This design problem paired a nanobody (a single-domain antibody fragment) with thymidylate synthase from Amylibacter, or possibly one domain of it. Structures and binding changes alike came from a computational model that scores predicted interfaces; nothing was measured.

Target sequence: MTIENKRFFRNQDILATTMDGEVVMMSVDDGTYFSLSSGVGALVWELLETPKSIGELVAAIQQDFEVTTKECESDVRDLLKSLQKQKLVEQEA

Starting binder sequence: DVQLQESGGGLVQAGGSLRLSCAASGSTSDITAMGWWRQAPGKEREFVARIDSNDLIRLADSVKGRFTISIDSAENTLALQMNRLKPEDTAVYYCFAEAGGVYWGQGTQVTVSS

Modelled complex:
């Protein structure tokens, strides 16, 4: 049985900047453009400047948002799946 | 199943604006993303824009800065605001929804005159 504590990190082929709390991203490979509005999504992207586990992301988000650990963990997992599907974020092997 | 109905297409002069809408009905609770593809005469379908349930937006390079995608999740209505339209934007625009599979609308014609 494997305890899931792997860290997530930004795909290095993504150019990104934050403007007024909104993260704007572009894939170098195909030139597609992505954005995340201000809020938890943008904060997660900002936190992933260095690799983070789900637990680390949840703890950091709870410093700025009133949310239970269970609710936050669920939201973070959903967001990370969305980012992985678009190849913006990867999970350590 | 999800059913999609587009509206808002039409004829506009270059430099003008149009707002497309797509209303979703049926098993809408299963929808995880919605978006638009377009097909110009004699060309293959081209991705335009996508937004998912986490508000992650993806835009084709050809429309960034001019098109804005949004969704009213309470009404399951997708919108595409198209500004600074060019003749090359002339196409049939198809709404799509991801809900386990992919569902498509019937398309709405956008014609941009020079």

Residues are numbered sequentially along each chain. In the starting pose, the binder's second loop, CDR2, did most of the work. It lay against a target strand (Thr32 to Leu36) and a nearby helix (Asp75 to Gln86). Binder Leu56 sat among target Leu36, Leu83, Gln86 and Leu88. On either side of it, binder Ile57 and Leu59 made backbone-to-backbone hydrogen bonds with target Ser35 and Tyr33. Binder Asp52 hydrogen-bonded to target Ser82, and binder Asn54 reached the backbone of target Asp78 while resting on Leu79 and Ser82. Binder Arg58 lay on target Phe34 and hydrogen-bonded to Gln86. From CDR3, binder Glu98 formed a salt bridge with target Lys85, which also had binder Arg50 close by, a pairing of like charges. Each step below tested an edit against the best design so far, the baseline.

The first step took up the greasy centre of CDR2 with Leu56Ile. The leucine touched target Leu36, Leu83, Gln86 and Leu88. We scored the Leu56Ile variant; the predicted verdict was strongly detrimental. The model could not place the variant with confidence, so there were no new contacts to read. Isoleucine is just as greasy but branches differently, so side-chain shape probably matters here. The baseline was unchanged.

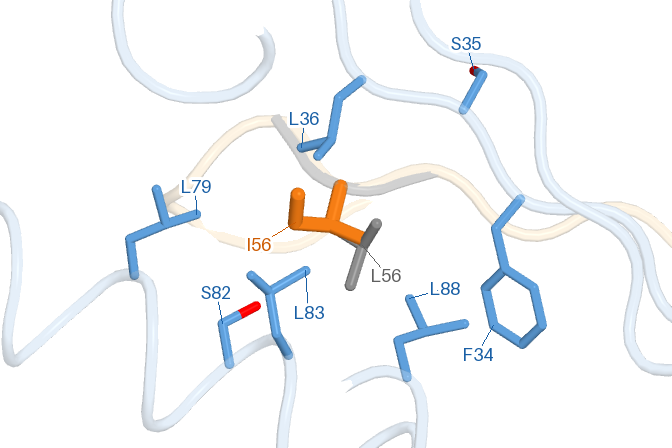
Leu56Ile laid onto the earlier design's pose, with the old side chain in gray, the new one in orange, and target residues including Leu36, Leu83 and Leu88 in blue. These views use one predicted model apiece and draw its polar contacts as dashes; some don't hold up in repeat predictions, and the text doesn't count them.

The next edit was Leu56Met, at the same position and facing the same four target residues. Introduced into this binder, Leu56Met was predicted to be a large setback for binding. Again no trustworthy placement emerged. Methionine is also nonpolar, but it is longer and unbranched, which may suit this greasy patch less well. The baseline stayed as it was.

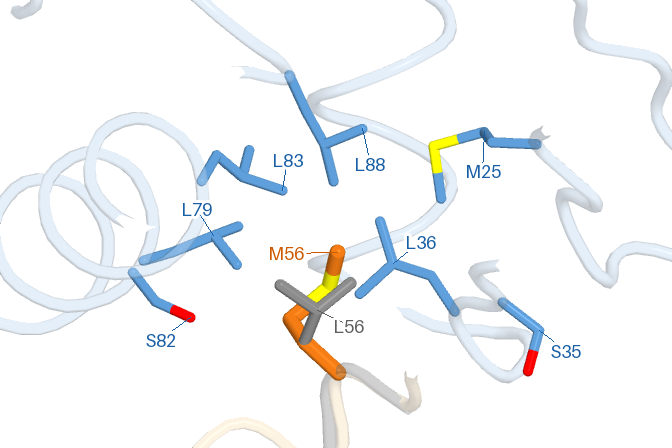
Leu56Met laid onto the earlier design's pose, near target Met25, Leu36, Leu83 and Leu88.

Attention moved along CDR2 to Arg58Asp. The arginine lay on target Phe34 and hydrogen-bonded to target Gln86. Summary line: Arg58Asp and predicted binding to the target. Direction: sharply downward. The model settled on no reliable pose. The edit swapped a long, positive side chain for a short, negative one, which probably could not cover the same ground. The starting design remained the baseline.

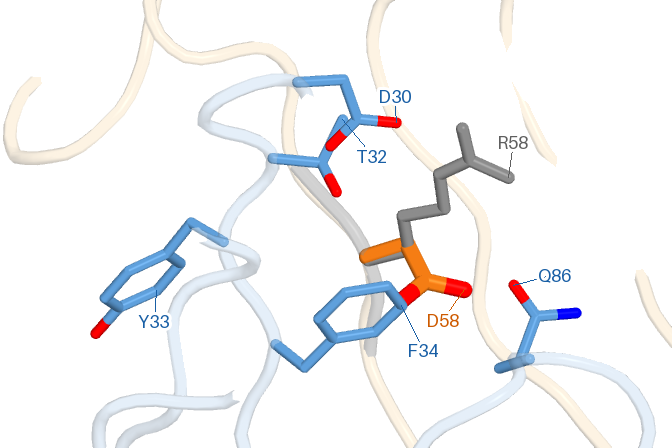
Arg58Asp laid onto the earlier design's pose, near target Thr32, Phe34 and Gln86.

Position 58 came up again with Arg58Lys, starting from the same contacts with target Phe34 and Gln86. The binder with Arg58Lys was predicted to outbind the baseline, by a clear margin. Lysine kept both contacts and also lay against target Thr32. It preserved the positive charge and much of the length, and the added contact may account for the gain. Lys58 was carried forward into the new baseline.

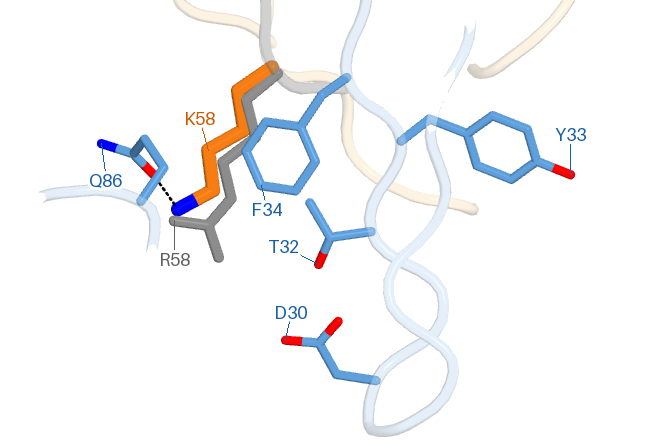
Arg58Lys beside target Thr32, Phe34 and Gln86.

Next came Asp52His, still in CDR2. The aspartate hydrogen-bonded to target Ser82 on the helix. Our model suggested that Asp52His severely hinders recognition of the target. It offered no dependable placement for the histidine. The edit replaced a small, negative side chain with a bulkier ring, and either change could have contributed. The baseline kept Asp52.

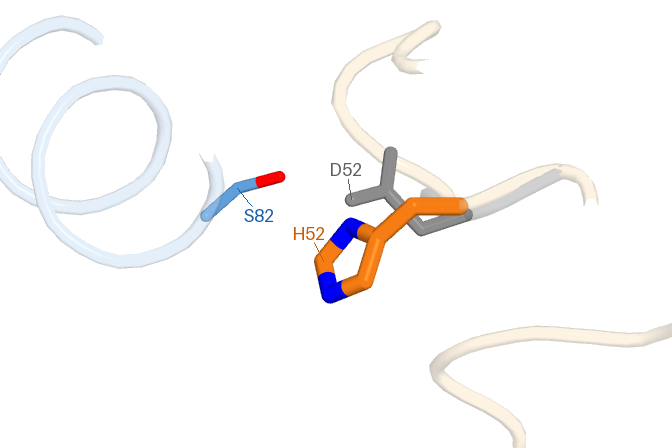
Asp52His laid onto the earlier design's pose, near target Ser82.

The next edit was Leu56Glu. In the current baseline, the leucine touched target Phe34 as well as Leu36, Leu83, Gln86 and Leu88. We scored the Leu56Glu variant; the predicted verdict was strongly detrimental. The pose was again too uncertain to interpret. A charged side chain is a poor match for a largely greasy patch, which is the likely reason. Leu56 stayed in the baseline.

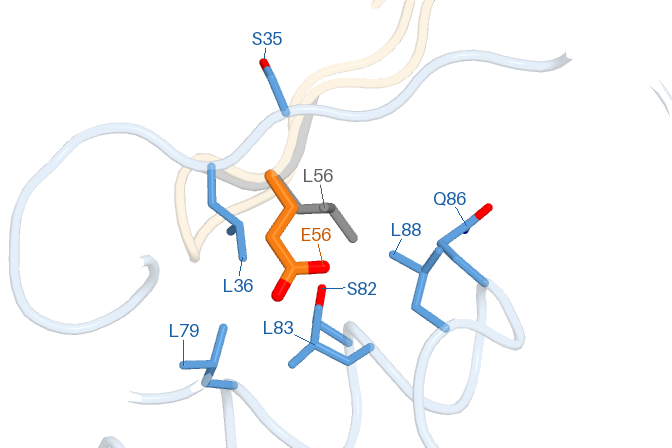
Leu56Glu laid onto the earlier design's pose, near target Leu36, Leu83, Gln86 and Leu88.

Asn54Pro followed. The asparagine side chain hydrogen-bonded to the backbone of target Asp78 and rested on target Leu79. Introduced into this binder, Asn54Pro was predicted to be a large setback for binding. No convincing pose was found. Proline's side chain cannot make a hydrogen bond, so losing that link is a plausible cause. The baseline did not change.

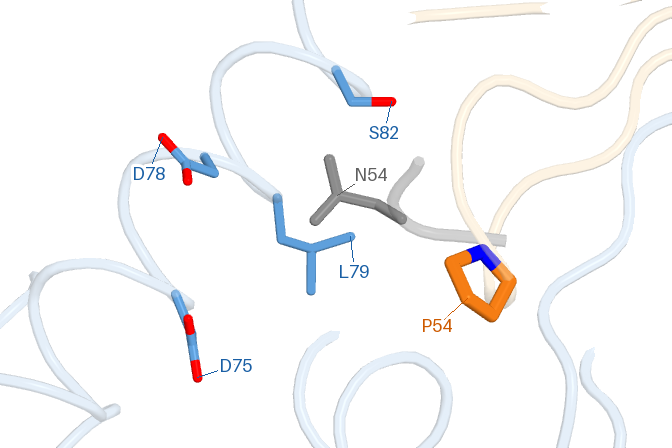
Asn54Pro laid onto the earlier design's pose, near target Asp78, Leu79 and Ser82.

The next step was Asp55Tyr. This aspartate, at the tip of CDR2, made only light contact with target Ser35, Leu36 and Ser37. Summary line: Asp55Tyr and predicted binding to the target. Direction: none. The tyrosine grazed Ser35 and Leu36 but not Ser37. With so little contact before or after, there was probably little to win or lose. Asp55 stayed in the baseline.

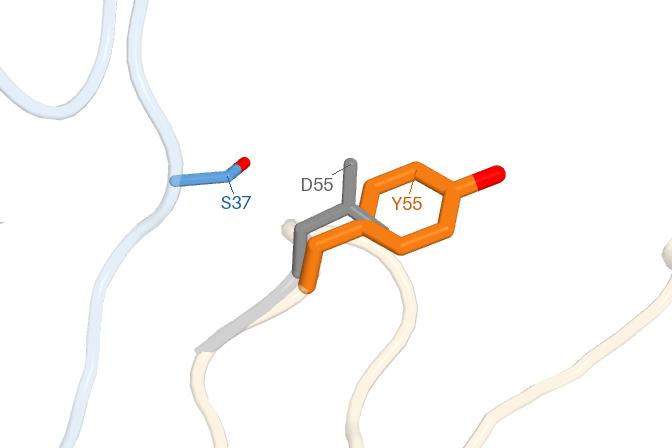
Asp55Tyr beside target Ser37.

Leu56Phe brought an aromatic ring to the greasy centre, where leucine touched target Phe34, Leu36, Leu83, Gln86 and Leu88. The binder with Leu56Phe was predicted to fall far short of the baseline. The model gave no placement worth reading. Phenylalanine is greasy too, but its larger, flat ring may not fit the space that leucine filled. The baseline held.

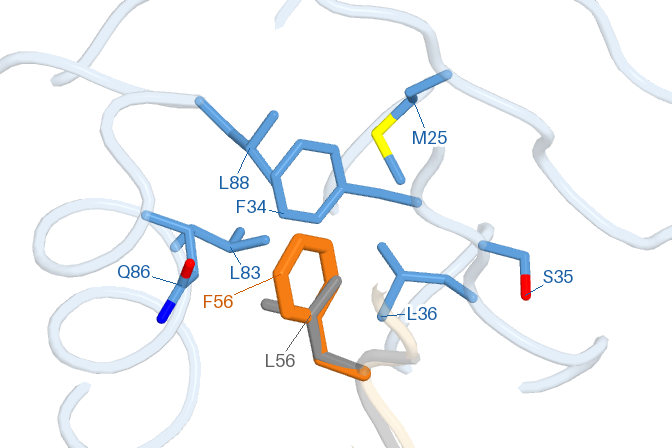
Leu56Phe laid onto the earlier design's pose, near target Phe34, Leu36, Leu83 and Leu88.

The next edit was Ile57Lys. The isoleucine met the target through its backbone, hydrogen-bonding to the backbone of Ser35. Our model suggested that Ile57Lys does not noticeably affect recognition of the target. The backbone bond survived, and both Lys57 and neighbouring binder Asp55 gained hydrogen bonds to target Ser37. The contacts do not explain why these additions brought no predicted gain. The baseline kept Ile57.

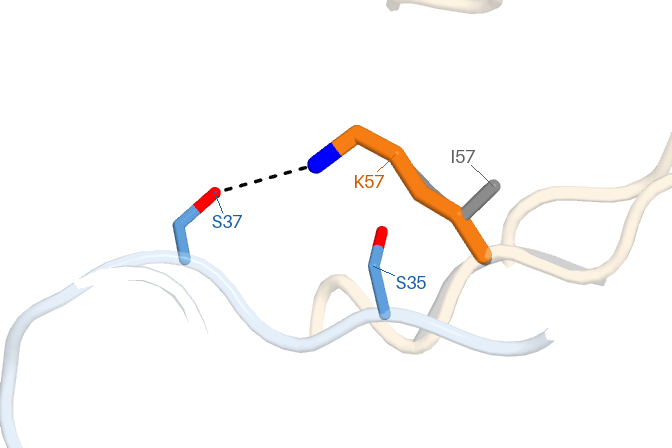
Ile57Lys beside target Ser35 and Ser37.

Asn54Arg returned to the residue that bonded to the backbone of target Asp78 and rested on target Leu79. We scored the Asn54Arg variant; the predicted verdict was strongly detrimental. The model could not commit to a pose. Arginine can hydrogen-bond, but it is much larger than asparagine and carries a charge, so it may have been too bulky for this spot. Asn54 remained in the baseline.

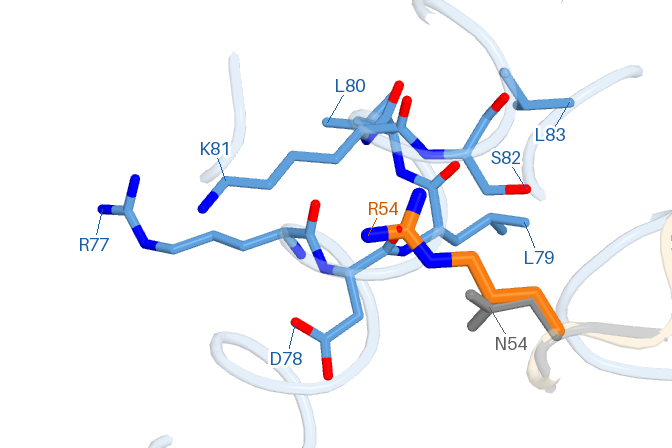
Asn54Arg laid onto the earlier design's pose, near target Asp78, Leu79 and Ser82.

Asp52Ala trimmed the residue that hydrogen-bonded to target Ser82. Introduced into this binder, Asp52Ala was predicted to be a large setback for binding. Confidence in the pose was lost once more. Alanine's side chain cannot hydrogen-bond, so the missing link to Ser82 is a reasonable suspect. The baseline was untouched.

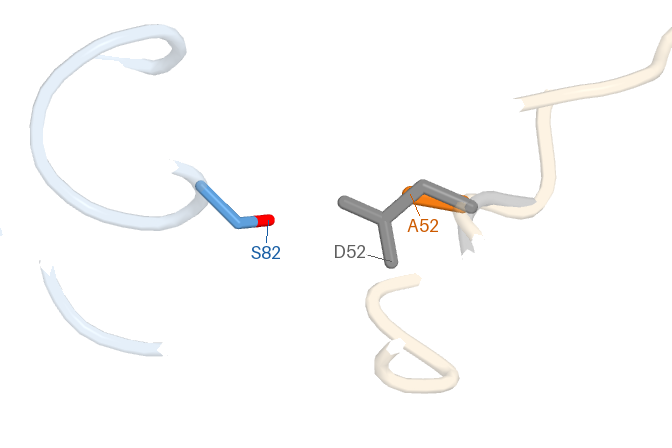
Asp52Ala laid onto the earlier design's pose, near target Ser82.

Lys58Glu then tested the residue carried forward earlier, which touched target Thr32 and Phe34 and hydrogen-bonded to Gln86. Summary line: Lys58Glu and predicted binding to the target. Direction: downward. The drop was plain, though less severe than for Asp at this position. Glutamate still lay against Thr32 and Phe34 but lost the bond to Gln86, which probably contributed. Lys58 stayed.

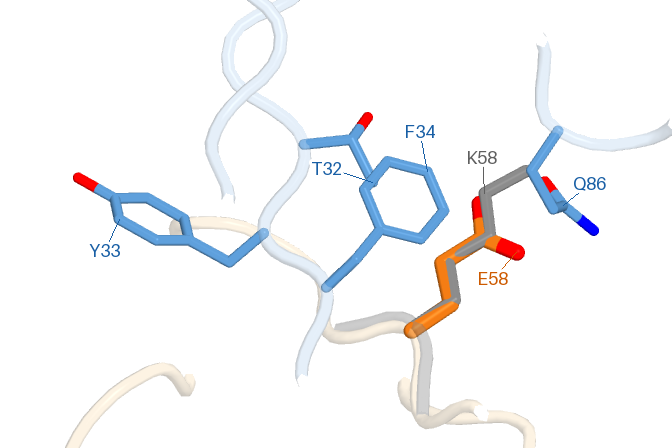
Lys58Glu beside target Thr32, Phe34 and Gln86.

Asp52Asn was a subtler change to the partner of target Ser82, nearly matching aspartate in size. The binder with Asp52Asn was predicted to underperform the baseline by a wide margin. No usable pose came back. Asparagine can still hydrogen-bond, so the lost negative charge may matter, although the listed contacts show no positively charged partner for it. Asp52 was kept.

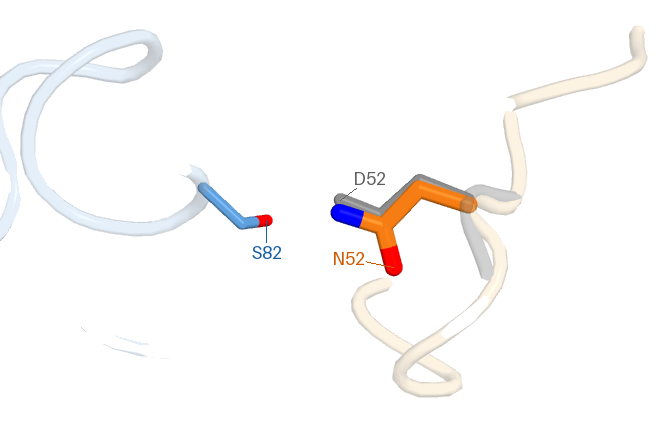
Asp52Asn laid onto the earlier design's pose, near target Ser82.

Asp55Pro revisited the loop tip, where aspartate lightly touched target Ser35, Leu36 and Ser37. Our model suggested that Asp55Pro enhances recognition of the target, by a clear margin. Proline kept the same light contacts. Elsewhere, binder Asp61 gained a backbone-to-backbone hydrogen bond with target Gly31, while binder Asn54 lost its bond to the backbone of Asp78. Proline's stiffness may have helped the loop, but the contacts do not prove it. Pro55 joined Lys58 in the new baseline.

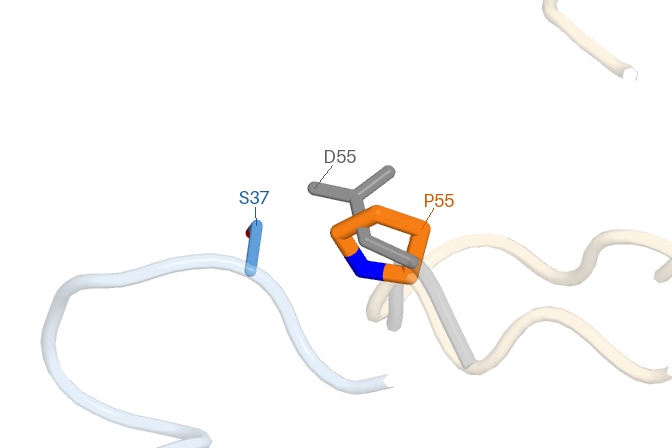
Asp55Pro beside target Ser37.

The next edit, Gly100Arg, was in CDR3, where the glycine had no lasting contact with the target. We scored the Gly100Arg variant; the predicted verdict was inconsequential. The arginine found no lasting contact either, which probably explains the flat result. Gly100 was retained.

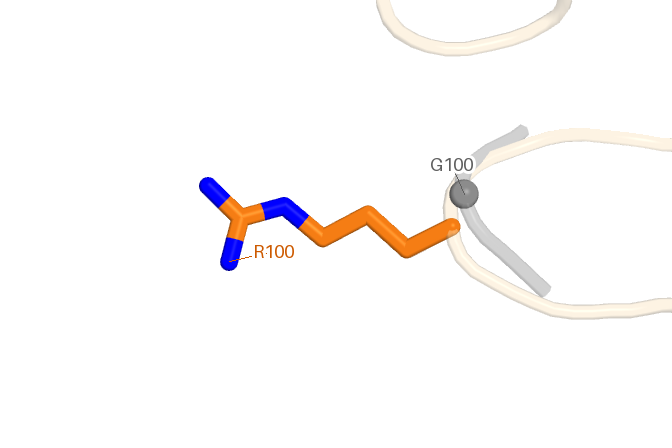
Gly100Arg in CDR3, with no target residue close enough to be drawn.

The best design overall therefore carried two edits, Arg58Lys and Asp55Pro, and was predicted to bind far better than the starting binder. Confidence in its modelled interface was moderate. There, binder Asn54 hydrogen-bonded to the backbone of target Leu79 instead of Asp78.

Final binder sequence: DVQLQESGGGLVQAGGSLRLSCAASGSTSDITAMGWWRQAPGKEREFVARIDSNPLIKLADSVKGRFTISIDSAENTLALQMNRLKPEDTAVYYCFAEAGGVYWGQGTQVTVSS

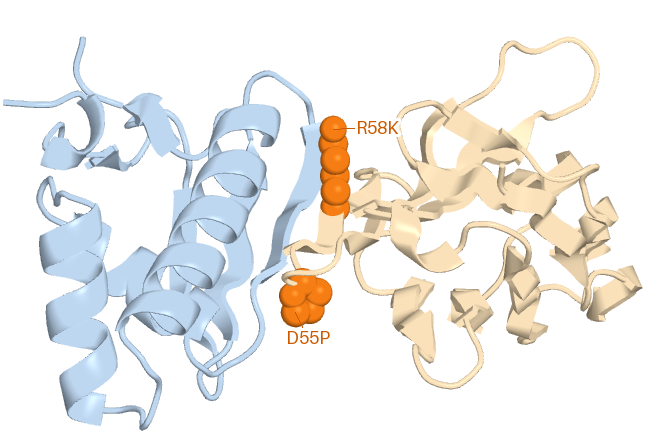
The whole final complex, with the target in pale blue, the binder in pale orange, and the side chains that differ from the start shown as orange spheres.

What does this target want from a binder? The predictions favor a CDR2 that lies along the strand and reaches the helix. At its centre, position 56 favored leucine: Ile, Met, Phe and Glu all fell far behind, so greasiness alone was not enough. Position 52 favored aspartate facing target Ser82; even the close mimic Asn was predicted to do much worse. Position 54 favored asparagine, a small polar residue, over rigid Pro or bulky, charged Arg.

Position 58 favored a long, positive side chain that reaches target Gln86 while covering Phe34, with Lys ahead of Arg; acidic residues there are best avoided. Position 55 was more tolerant. Tyr changed little and Pro helped, so removing the negative charge cannot by itself explain the gain. Position 57 accepted Lys while its backbone bond held, and position 100 appeared to matter little, at least for Arg. The salt bridge from binder Glu98 to target Lys85 looks worth keeping, but no edit tested it, nor the like-charged approach of binder Arg50 to that same lysine.